Mutating a minibinder against a bacterial N-acetyltransferase

The target is a bacterial N-acetyltransferase, possibly one domain of a larger protein: MFDRTIETGRLILRLHQLEDFEDECALWADDRVVRHIGPPASQEECWGRLLRYIGHWALLGFGFWAVIEKRTGRFVGEVGFMDFKRQIDPPLGDVPEMGWALIPEAQGQGYASEAVAAAQNWADAHFRSRRAVCLIHPDNRASLRVAEKAGFKNPVERCYRDQPTVVLSRGMDGVS

The starting design is a 64-residue minibinder: MDIVPMIVNDDGSLKIRQEIRREEFERYLEFLRERFDIYSVEPVEEDEDGERVVYVIRVKRKKR

Structure prediction before any mutation:
């Protein structure tokens, strides 16, 4: 737990704890956060998500961090890598999928890029491969820009759960 | 705060605090050199047998 913390200029990235449950619910129930992802999450869905984040670290050695604003100590979102077991055709392959989400009050300050860059530095210091993907709704221009700045390239439009999504890749050998 | 596993500095350099078996550490350094330039390595803690060591490693991403 303690050995996964990342400190940046403005952020602390730390493992989720059960005490994050209410902040997790607030994040994923906010229509402005989930606008391009899906319906607002229920309390039951957030509980499952929180346990999955903790379990993913414990069992697989990687996962998501809670993102804390250093100045205030506030929870402002999450960032990380996961094997979501996406049911998508064609399959994504055996690569971790990166994701991030911030509360609306924390958006527009470069926090997403700062958090993504920090998580990528951790990945580069721990993963044998730098290969990763992210899936972003095509209308989510802010997240597409964060992904591009983080080195995700080669957008491919797909369909997932009857919604358009753009799959971007990082660290691909020979550029596929 | 001061003992966190990774600090990302404003200039893009990293301070990594890594606990690892002494016998595995050289392999870890070789792995890091593939992606980073290493500026310093310092052992800072050991278990009572000296088999696991905490290293502080200062690196910066290689420019491309």
């Amino acid at each position: 737990m303690f050995d996964r913390t990342i400190e940046t200029g403005r952020l602390i990235l730390r493992l989720h704890q059960l005490e994050d449950f209410e902040d997790e619910c607030a994040l994923w129930a906010d229509d402005r956060v989930v606008r391009h992802i899906g319906p607002p999450a229920s309390q039951e869905e957030c509980w499952g998500r929180l346990l999955r984040y903790i379990g993913h670290w414990a069992l697989l050695g990687f996962g998501f961090w809670a993102v804390i604003e250093k100045r205030t100590g506030r929870f402002v979102g999450e960032v990380g890598f996961m094997d979501f077991k996406r049911q998508i055709d064609p399959p994504l392959g055996d690569v971790p999928e990166m994701g991030w989400a911030l509360i609306p009050e924390a958006q527009g300050q470069g926090y997403a890029s700062e958090a993504v860059a920090a998580a990528q530095n951790w990945a580069d210091a721990h993963f044998r491969s730098r290969r990763a993907v992210c899936l972003i709704h095509p209308d989510n221009r802010a997240s597409l820009r964060v992904a591009e700045k983080a080195g995700f390239k080669n957008p491919v439009e797909r369909c997932y759960r009857d919604q358009p999504t753009v799959v971007l890749s990082r660290g691909m050998d020979g550029v596929s | 705060m001061d003992i966190v596993p990774m600090i990302v500095n404003d200039d893009g350099s990293l301070k990594i605090r890594q606990e690892i078996r002494r016998e595995e550490f050289e392999r870890y350094l070789e792995f890091l050199r593939e992606r980073f330039d290493i500026y310093s390595v310092e052992p800072v803690e050991e278990d009572e047998d000296g088999e696991r060591v905490v290293y502080v490693i200062r690196v910066k991403r290689k420019k491309r």

The site has two parts: the target's N-terminal segment, and a target helix that includes A118 to H126 and exits into a loop at F127 to R130. The binder's first strand runs alongside the N-terminal segment, with binder M6 and V8 making backbone hydrogen bonds to it. Binder Y28, F31, L32, R35 and F36 gather around the end of the target helix, while binder L14 and R61 meet its side.

All structures and effects here are computed, with each outcome drawn from a comparison of predicted interfaces rather than from measurement. Every candidate is built on the parent sequence, the best design so far, and judged against it. Mutations always refer to the binder.

The first candidate, R61K, ranks level with the parent sequence. In the binder's fourth strand, R61 hydrogen bonds to target N121 and forms a salt bridge with target D124. Lysine keeps both, suggesting that either long, positive side chain can do this job. It also sits clear of the like charge on target R130, though still near R170, with no evident benefit. R61 stays.

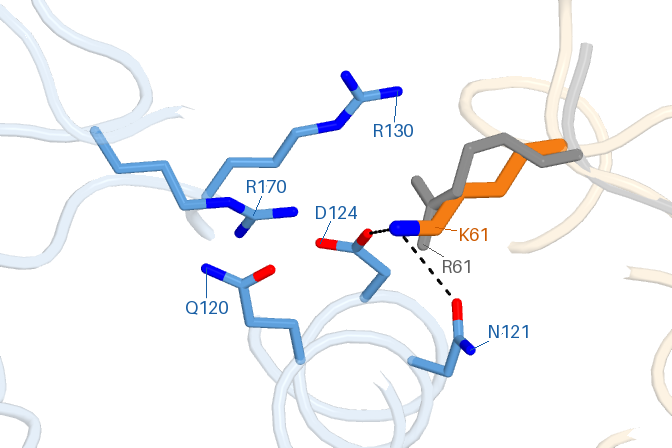
R61K near target N121, D124, R130 and R170, with the old side chain in gray, the new one in orange and target residues in blue. Only one of the repeated predictions is pictured each time, with dashes for its possible hydrogen bonds; the text follows the consensus of the predictions, so the two can differ.

M6Q+V8Y ranks far lower. Besides pairing through their backbones, these first-strand residues supply nonpolar contacts: M6 with target I6, N121 and W122, and V8 with target T8 and A118. The candidate has no reliably predicted binding arrangement, so its new contacts are unknown. Glutamine may be too polar for the first spot, or tyrosine too large for the second.

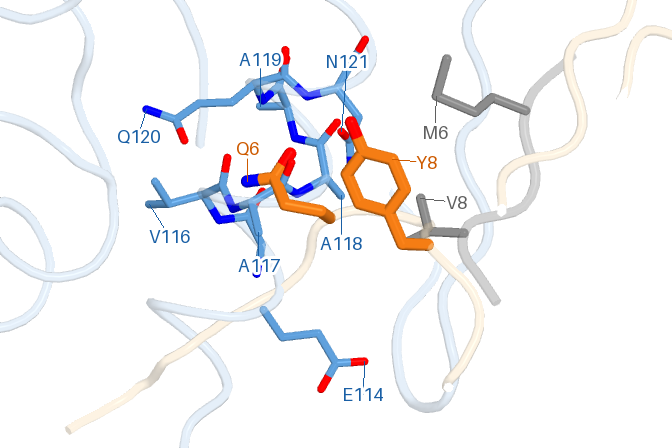
M6Q+V8Y overlaid on the parent's pose, near target A117, A118 and N121.

The calculation strongly disfavors L14Q+R35K. L14, in the second strand, rests against target N121. R35, in the binder's helix, hydrogen bonds to the backbone of target D124, F127 and R128. Lysine preserves the charge but lacks arginine's broad, branched set of hydrogen bond donors, while glutamine makes a nonpolar contact polar. Either could explain why the model no longer places the binder with any certainty.

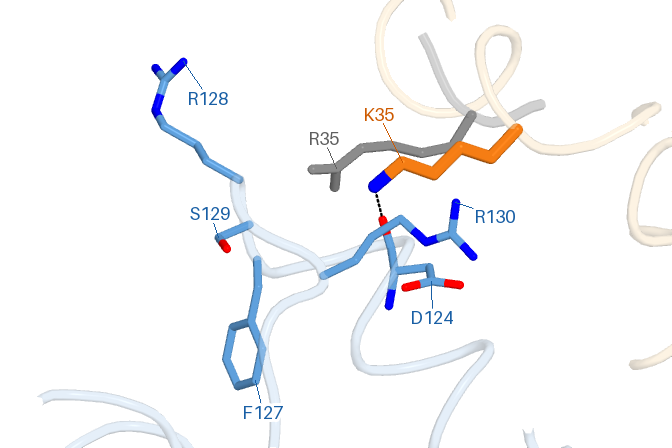
R35K beside target D124, F127, R128 and R130.

I3Y+L14W is far inferior by the score. I3, early in the first strand, has no consistent target contact to lose, whereas L14 lies against target N121, where tryptophan might be too bulky. This remains a guess, since both residues change and no dependable complex emerges.

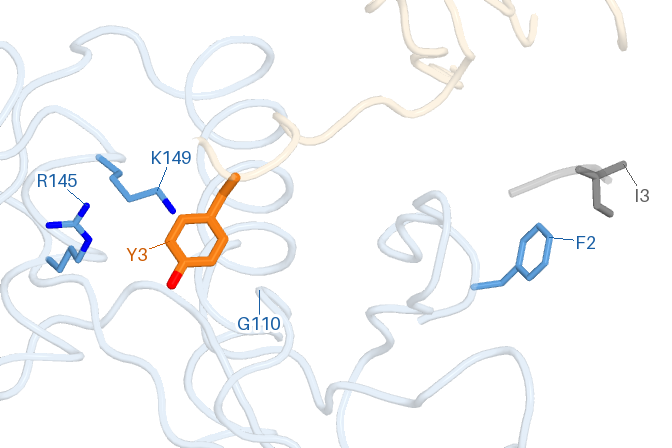
I3Y overlaid on the parent's pose, with target F2, R145 and K149.

F36I+R61K also ranks much lower, and the binder's placement becomes uncertain. F36, in the third strand, lies over target D124 and A125. Because R61K alone is neutral, suspicion falls on F36I. A shorter, branched isoleucine probably cannot cover the helix surface as the flat ring does.

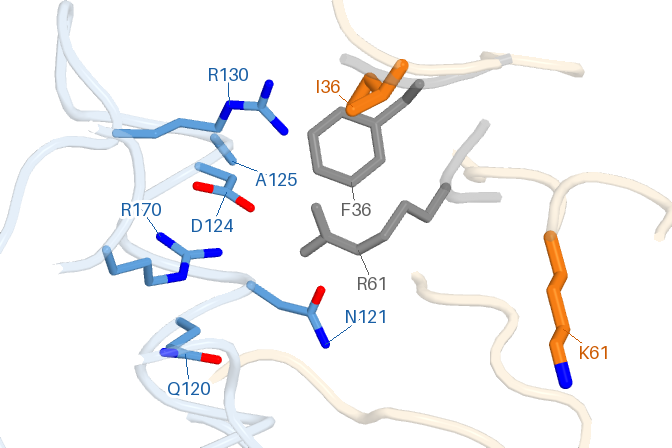
F36I+R61K overlaid on the parent's pose, near target N121, D124 and A125.

I3S+E19F ranks higher and becomes the parent sequence. Neither original residue has a consistent contact with the target. Afterward, S3 only grazes target D3, and F19, in the second strand, still makes no regular contact. Binder R35 is no longer close to the like charge of target R130, but these small differences do not really explain the gain, and neither mutation can be credited alone.

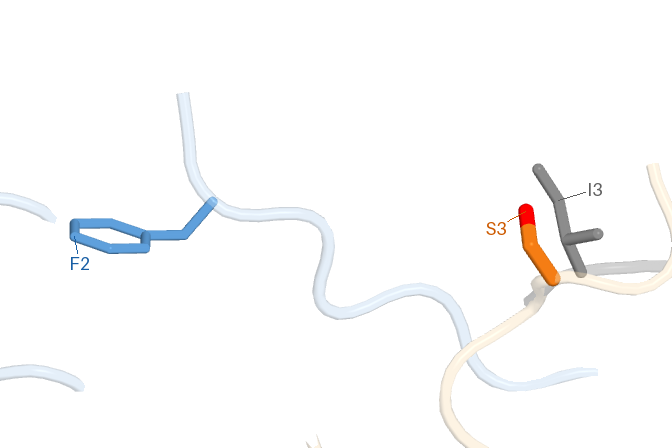
I3S shown with target F2.

I7L+R35W is heavily disfavored, with no trustworthy complex predicted. I7, in the first strand, only brushes target E7, so leucine seems the milder change. Tryptophan at position 35 replaces a flexible, charged side chain with a rigid ring that is unlikely to reproduce arginine's bonds to the target backbone.

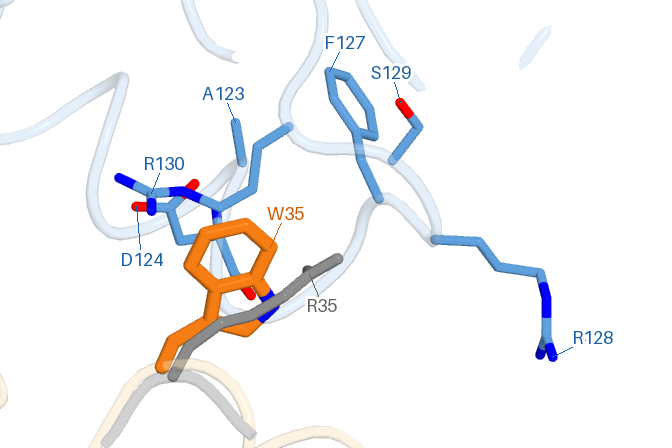
R35W overlaid on the parent's pose, near target D124, F127, R128 and R130.

By the score, P5S+M6I is inferior. P5 touches target D3, R4 and T5, while serine keeps only T5. Isoleucine at position 6 retains the backbone pairing and the contacts with target I6 and W122, but loses N121. Nearby, binder V8 loses target A118. Binder V4 trades target T5 for W122 and H126, and binder Q18 gains a hydrogen bond to H126, yet these apparently do not compensate. Methionine's longer reach may help hold the strand against the target helix.

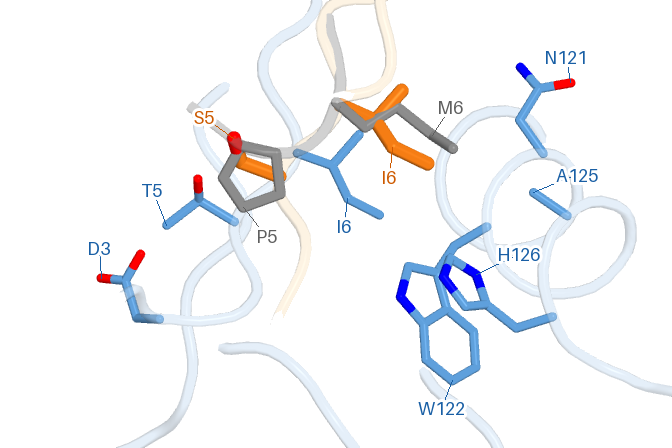
P5S+M6I among target D3, T5, I6, N121 and W122.

I7V+R64Q leaves the ranking essentially unchanged and is not kept. Valine grazes target E7 just as isoleucine does. Glutamine at the binder's C-terminus removes a positive charge near target R130 and K153, while binder R35 comes close to R130 again. Relieving repulsion sounds useful, but at a loose chain end it may count for little.

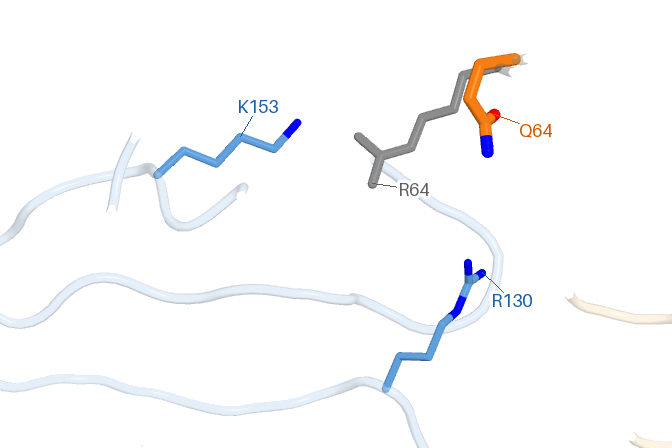
R64Q near target R130 and K153.

M6I+I7V ranks far below the parent sequence. V7 still makes only a glancing contact with target E7. Isoleucine at position 6 again loses target N121, and this time also the backbone hydrogen bond with target T5. Since I7V is tolerated alongside R64Q and both candidates containing M6I fall, the loss of methionine is the likelier cause.

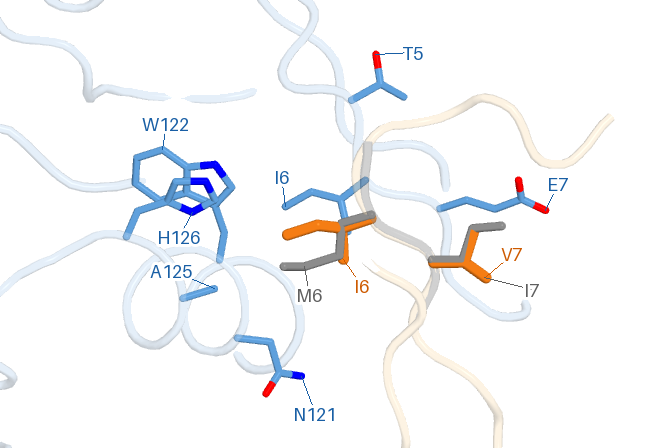
M6I+I7V with target T5, I6, E7, N121 and W122.

The calculation sharply disfavors F31L+R35S and settles on no clear binding arrangement. In the parent sequence, F31 covers target A125, H126 and F127, and R35, a helical turn away, bonds to the neighboring target backbone. Leucine offers less surface, and serine is probably too short to reach those backbone groups. Both changes plausibly weaken the predicted hold on the end of the target helix.

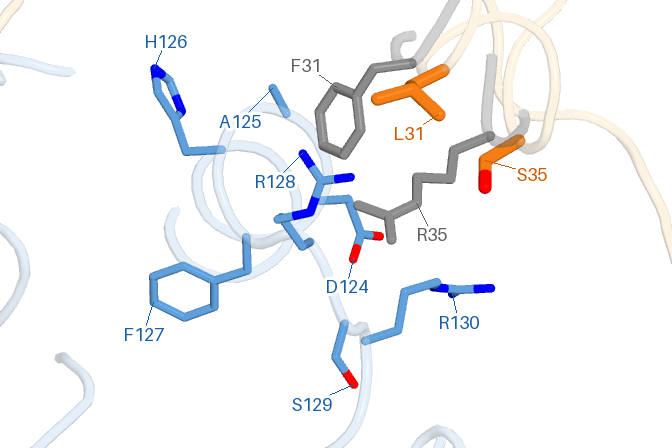
F31L+R35S overlaid on the parent's pose, along target D124 to R130.

I16Q+R35F is much inferior by the score, again without a reliable placement. I16, in the second strand, has only marginal contact with target A125, though a polar replacement could disturb the binder's own core. Phenylalanine at position 35 has no side-chain hydrogen bond donors. Lysine, tryptophan, serine and phenylalanine all accompany large drops here, which points to a need for arginine, although each comes with a second mutation.

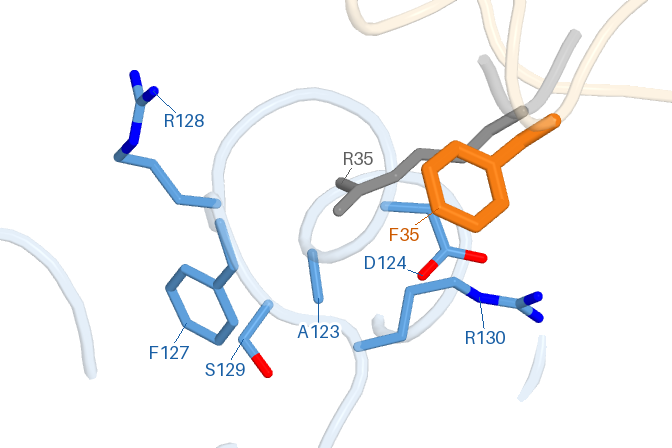
R35F overlaid on the parent's pose, near target D124, F127, R128 and R130.

V4N+V8H ranks far lower. Position 4 exchanges its packing against target T5 for a hydrogen bond involving the backbone, with target D3. H8 keeps the contacts of V8, adds target A117 and hydrogen bonds to target N121. However, the binder shifts, and its P5 loses target D3 and R4. New hydrogen bonds need not improve a design: these polar side chains may fit poorly where the valines sat.

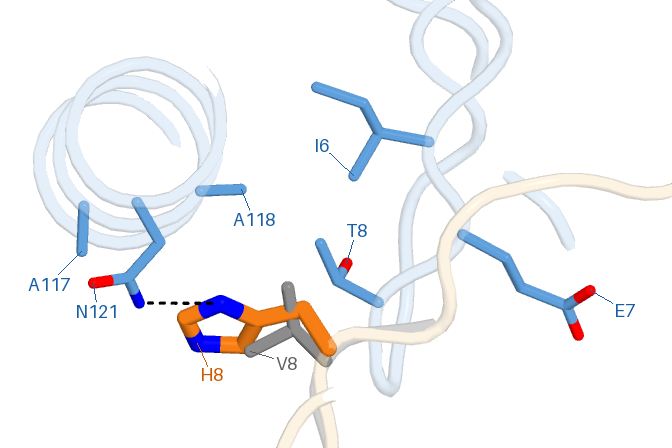
V8H beside target E7, T8, A117, A118 and N121.

V4L+P5S is favored by the calculation and becomes the parent sequence. Where V4 touched target T5, the longer leucine reaches W122, A125 and H126 on the target helix, and gains a backbone-mediated hydrogen bond with W122. S5 contacts target R4 and T5 but not D3. Elsewhere, binder D2 gains a hydrogen bond with target R4, binder F31 reaches target R128, and binder R35 rests on target D124. Leucine's nonpolar packing is an attractive explanation, but removing proline may also free the strand to adjust. P5S appeared earlier in a lower-ranking pair, so its own contribution is unresolved.

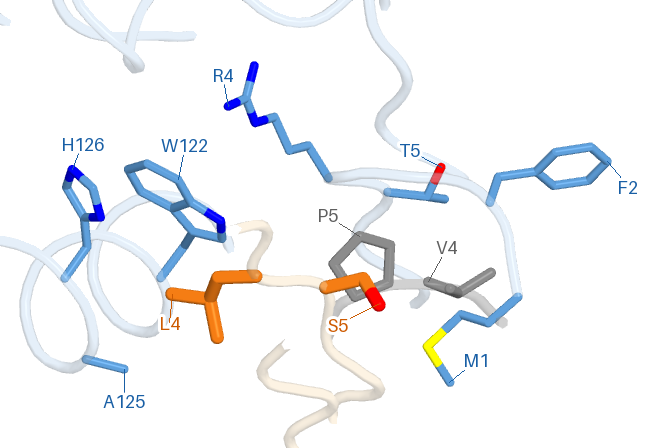
V4L+P5S with the old binder overlaid on the new pose, near target R4, T5, W122, A125 and H126.

R58N ranks higher and is carried forward as well. This fourth-strand position has no consistent target contact as either arginine or asparagine. The differences appear at the binder's N-terminus, where M1 and S3 now lie against target F2 and L4 pairs its backbone with target D3. The mutation stands alone, so the gain belongs to it, but the contacts do not reveal how it acts at a distance.

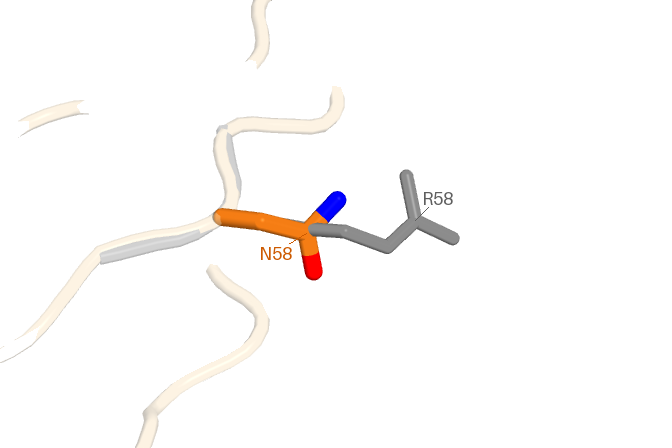
R58N, with no target residue close enough to be drawn.

S5N is disfavored. In the current parent sequence, S5 pairs its backbone with target D3, makes a further hydrogen bond to it, and touches target R4. Asparagine hydrogen bonds to the backbone of R4 instead and loses D3. Binder S3 and L4 lose their bonds to D3 too, and binder D47 loses target M1, although binder M6 regains target I6. The larger side chain seems to disturb a close fit between the two N-termini, so serine stays.

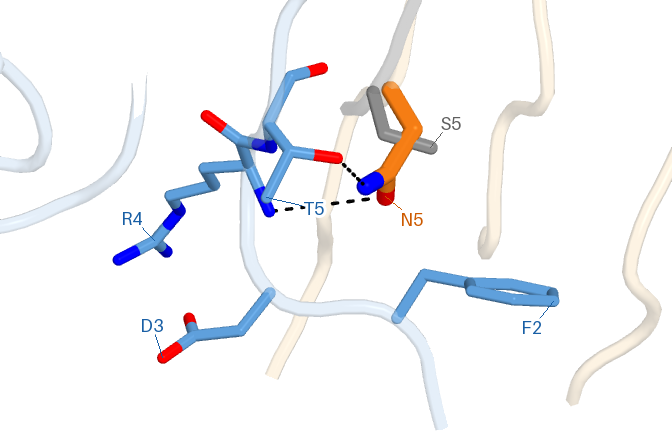
S5N beside target F2, D3, R4 and T5.

L14M+V54M ranks lower. M14 rests on target N121 much as leucine does, but in the fourth strand M54 loses the contact that V54 makes with target M1. Binder S3, L4 and S5 also lose backbone bonds with target D3, while binder R61 gains packing against target D124. Valine may help seat the target's N-terminus, though L14M could share responsibility. Neither mutation is kept.

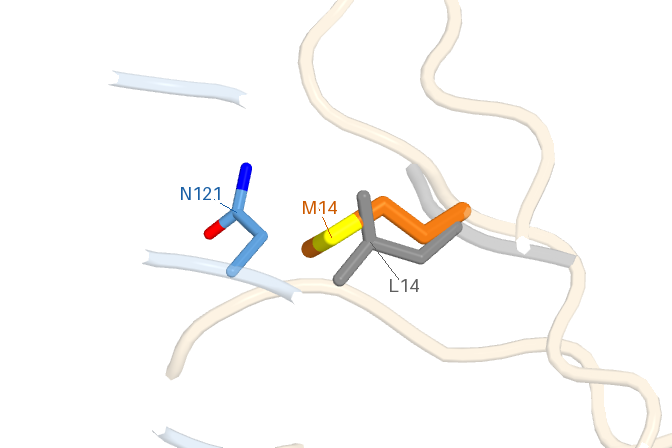
L14M beside target N121.

The best design carries I3S+V4L+P5S+E19F+R58N, ranks far higher than the start and has a confidently predicted interface: MDSLSMIVNDDGSLKIRQFIRREEFERYLEFLRERFDIYSVEPVEEDEDGERVVYVINVKRKKR

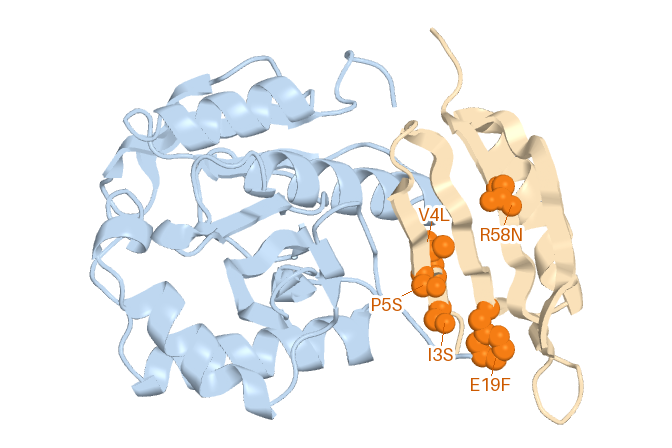
The final complex, with the target in pale blue, the binder in pale orange and side chains that differ from the start as orange spheres.

Against this target, the predictions favor a binder strand that pairs with the backbone of target D3, T5 and E7 while presenting nonpolar side chains to the adjacent helix. That means leucine at binder position 4 for target W122, A125 and H126, unbranched methionine at 6 for N121 and W122, and compact valine at 8 for T8 and A118. Serine at 5 suits target D3 better than asparagine does. In the best design, binder S3 contacts target F2, and binder F19, E45, D47 and V54 surround target M1. Asparagine is preferred to arginine at binder position 58, for reasons that remain unclear.

Along the target helix and its exit, the predictions favor keeping leucine at binder position 14, aromatic rings at 31 and 36, and arginine at 35 for the target backbone. Binder Y28 and L32 also meet target A125 but are untested. Either arginine or lysine serves at 61, opposite target N121 and D124. The changes to avoid are polar replacements at binder positions 4, 6, 8 and 14, added bulk at 8 or 14, isoleucine at 6, smaller side chains at 31 or 36, and loss of R35. Most of these cautions come from paired mutations, so they are firmer about the region than about any single residue.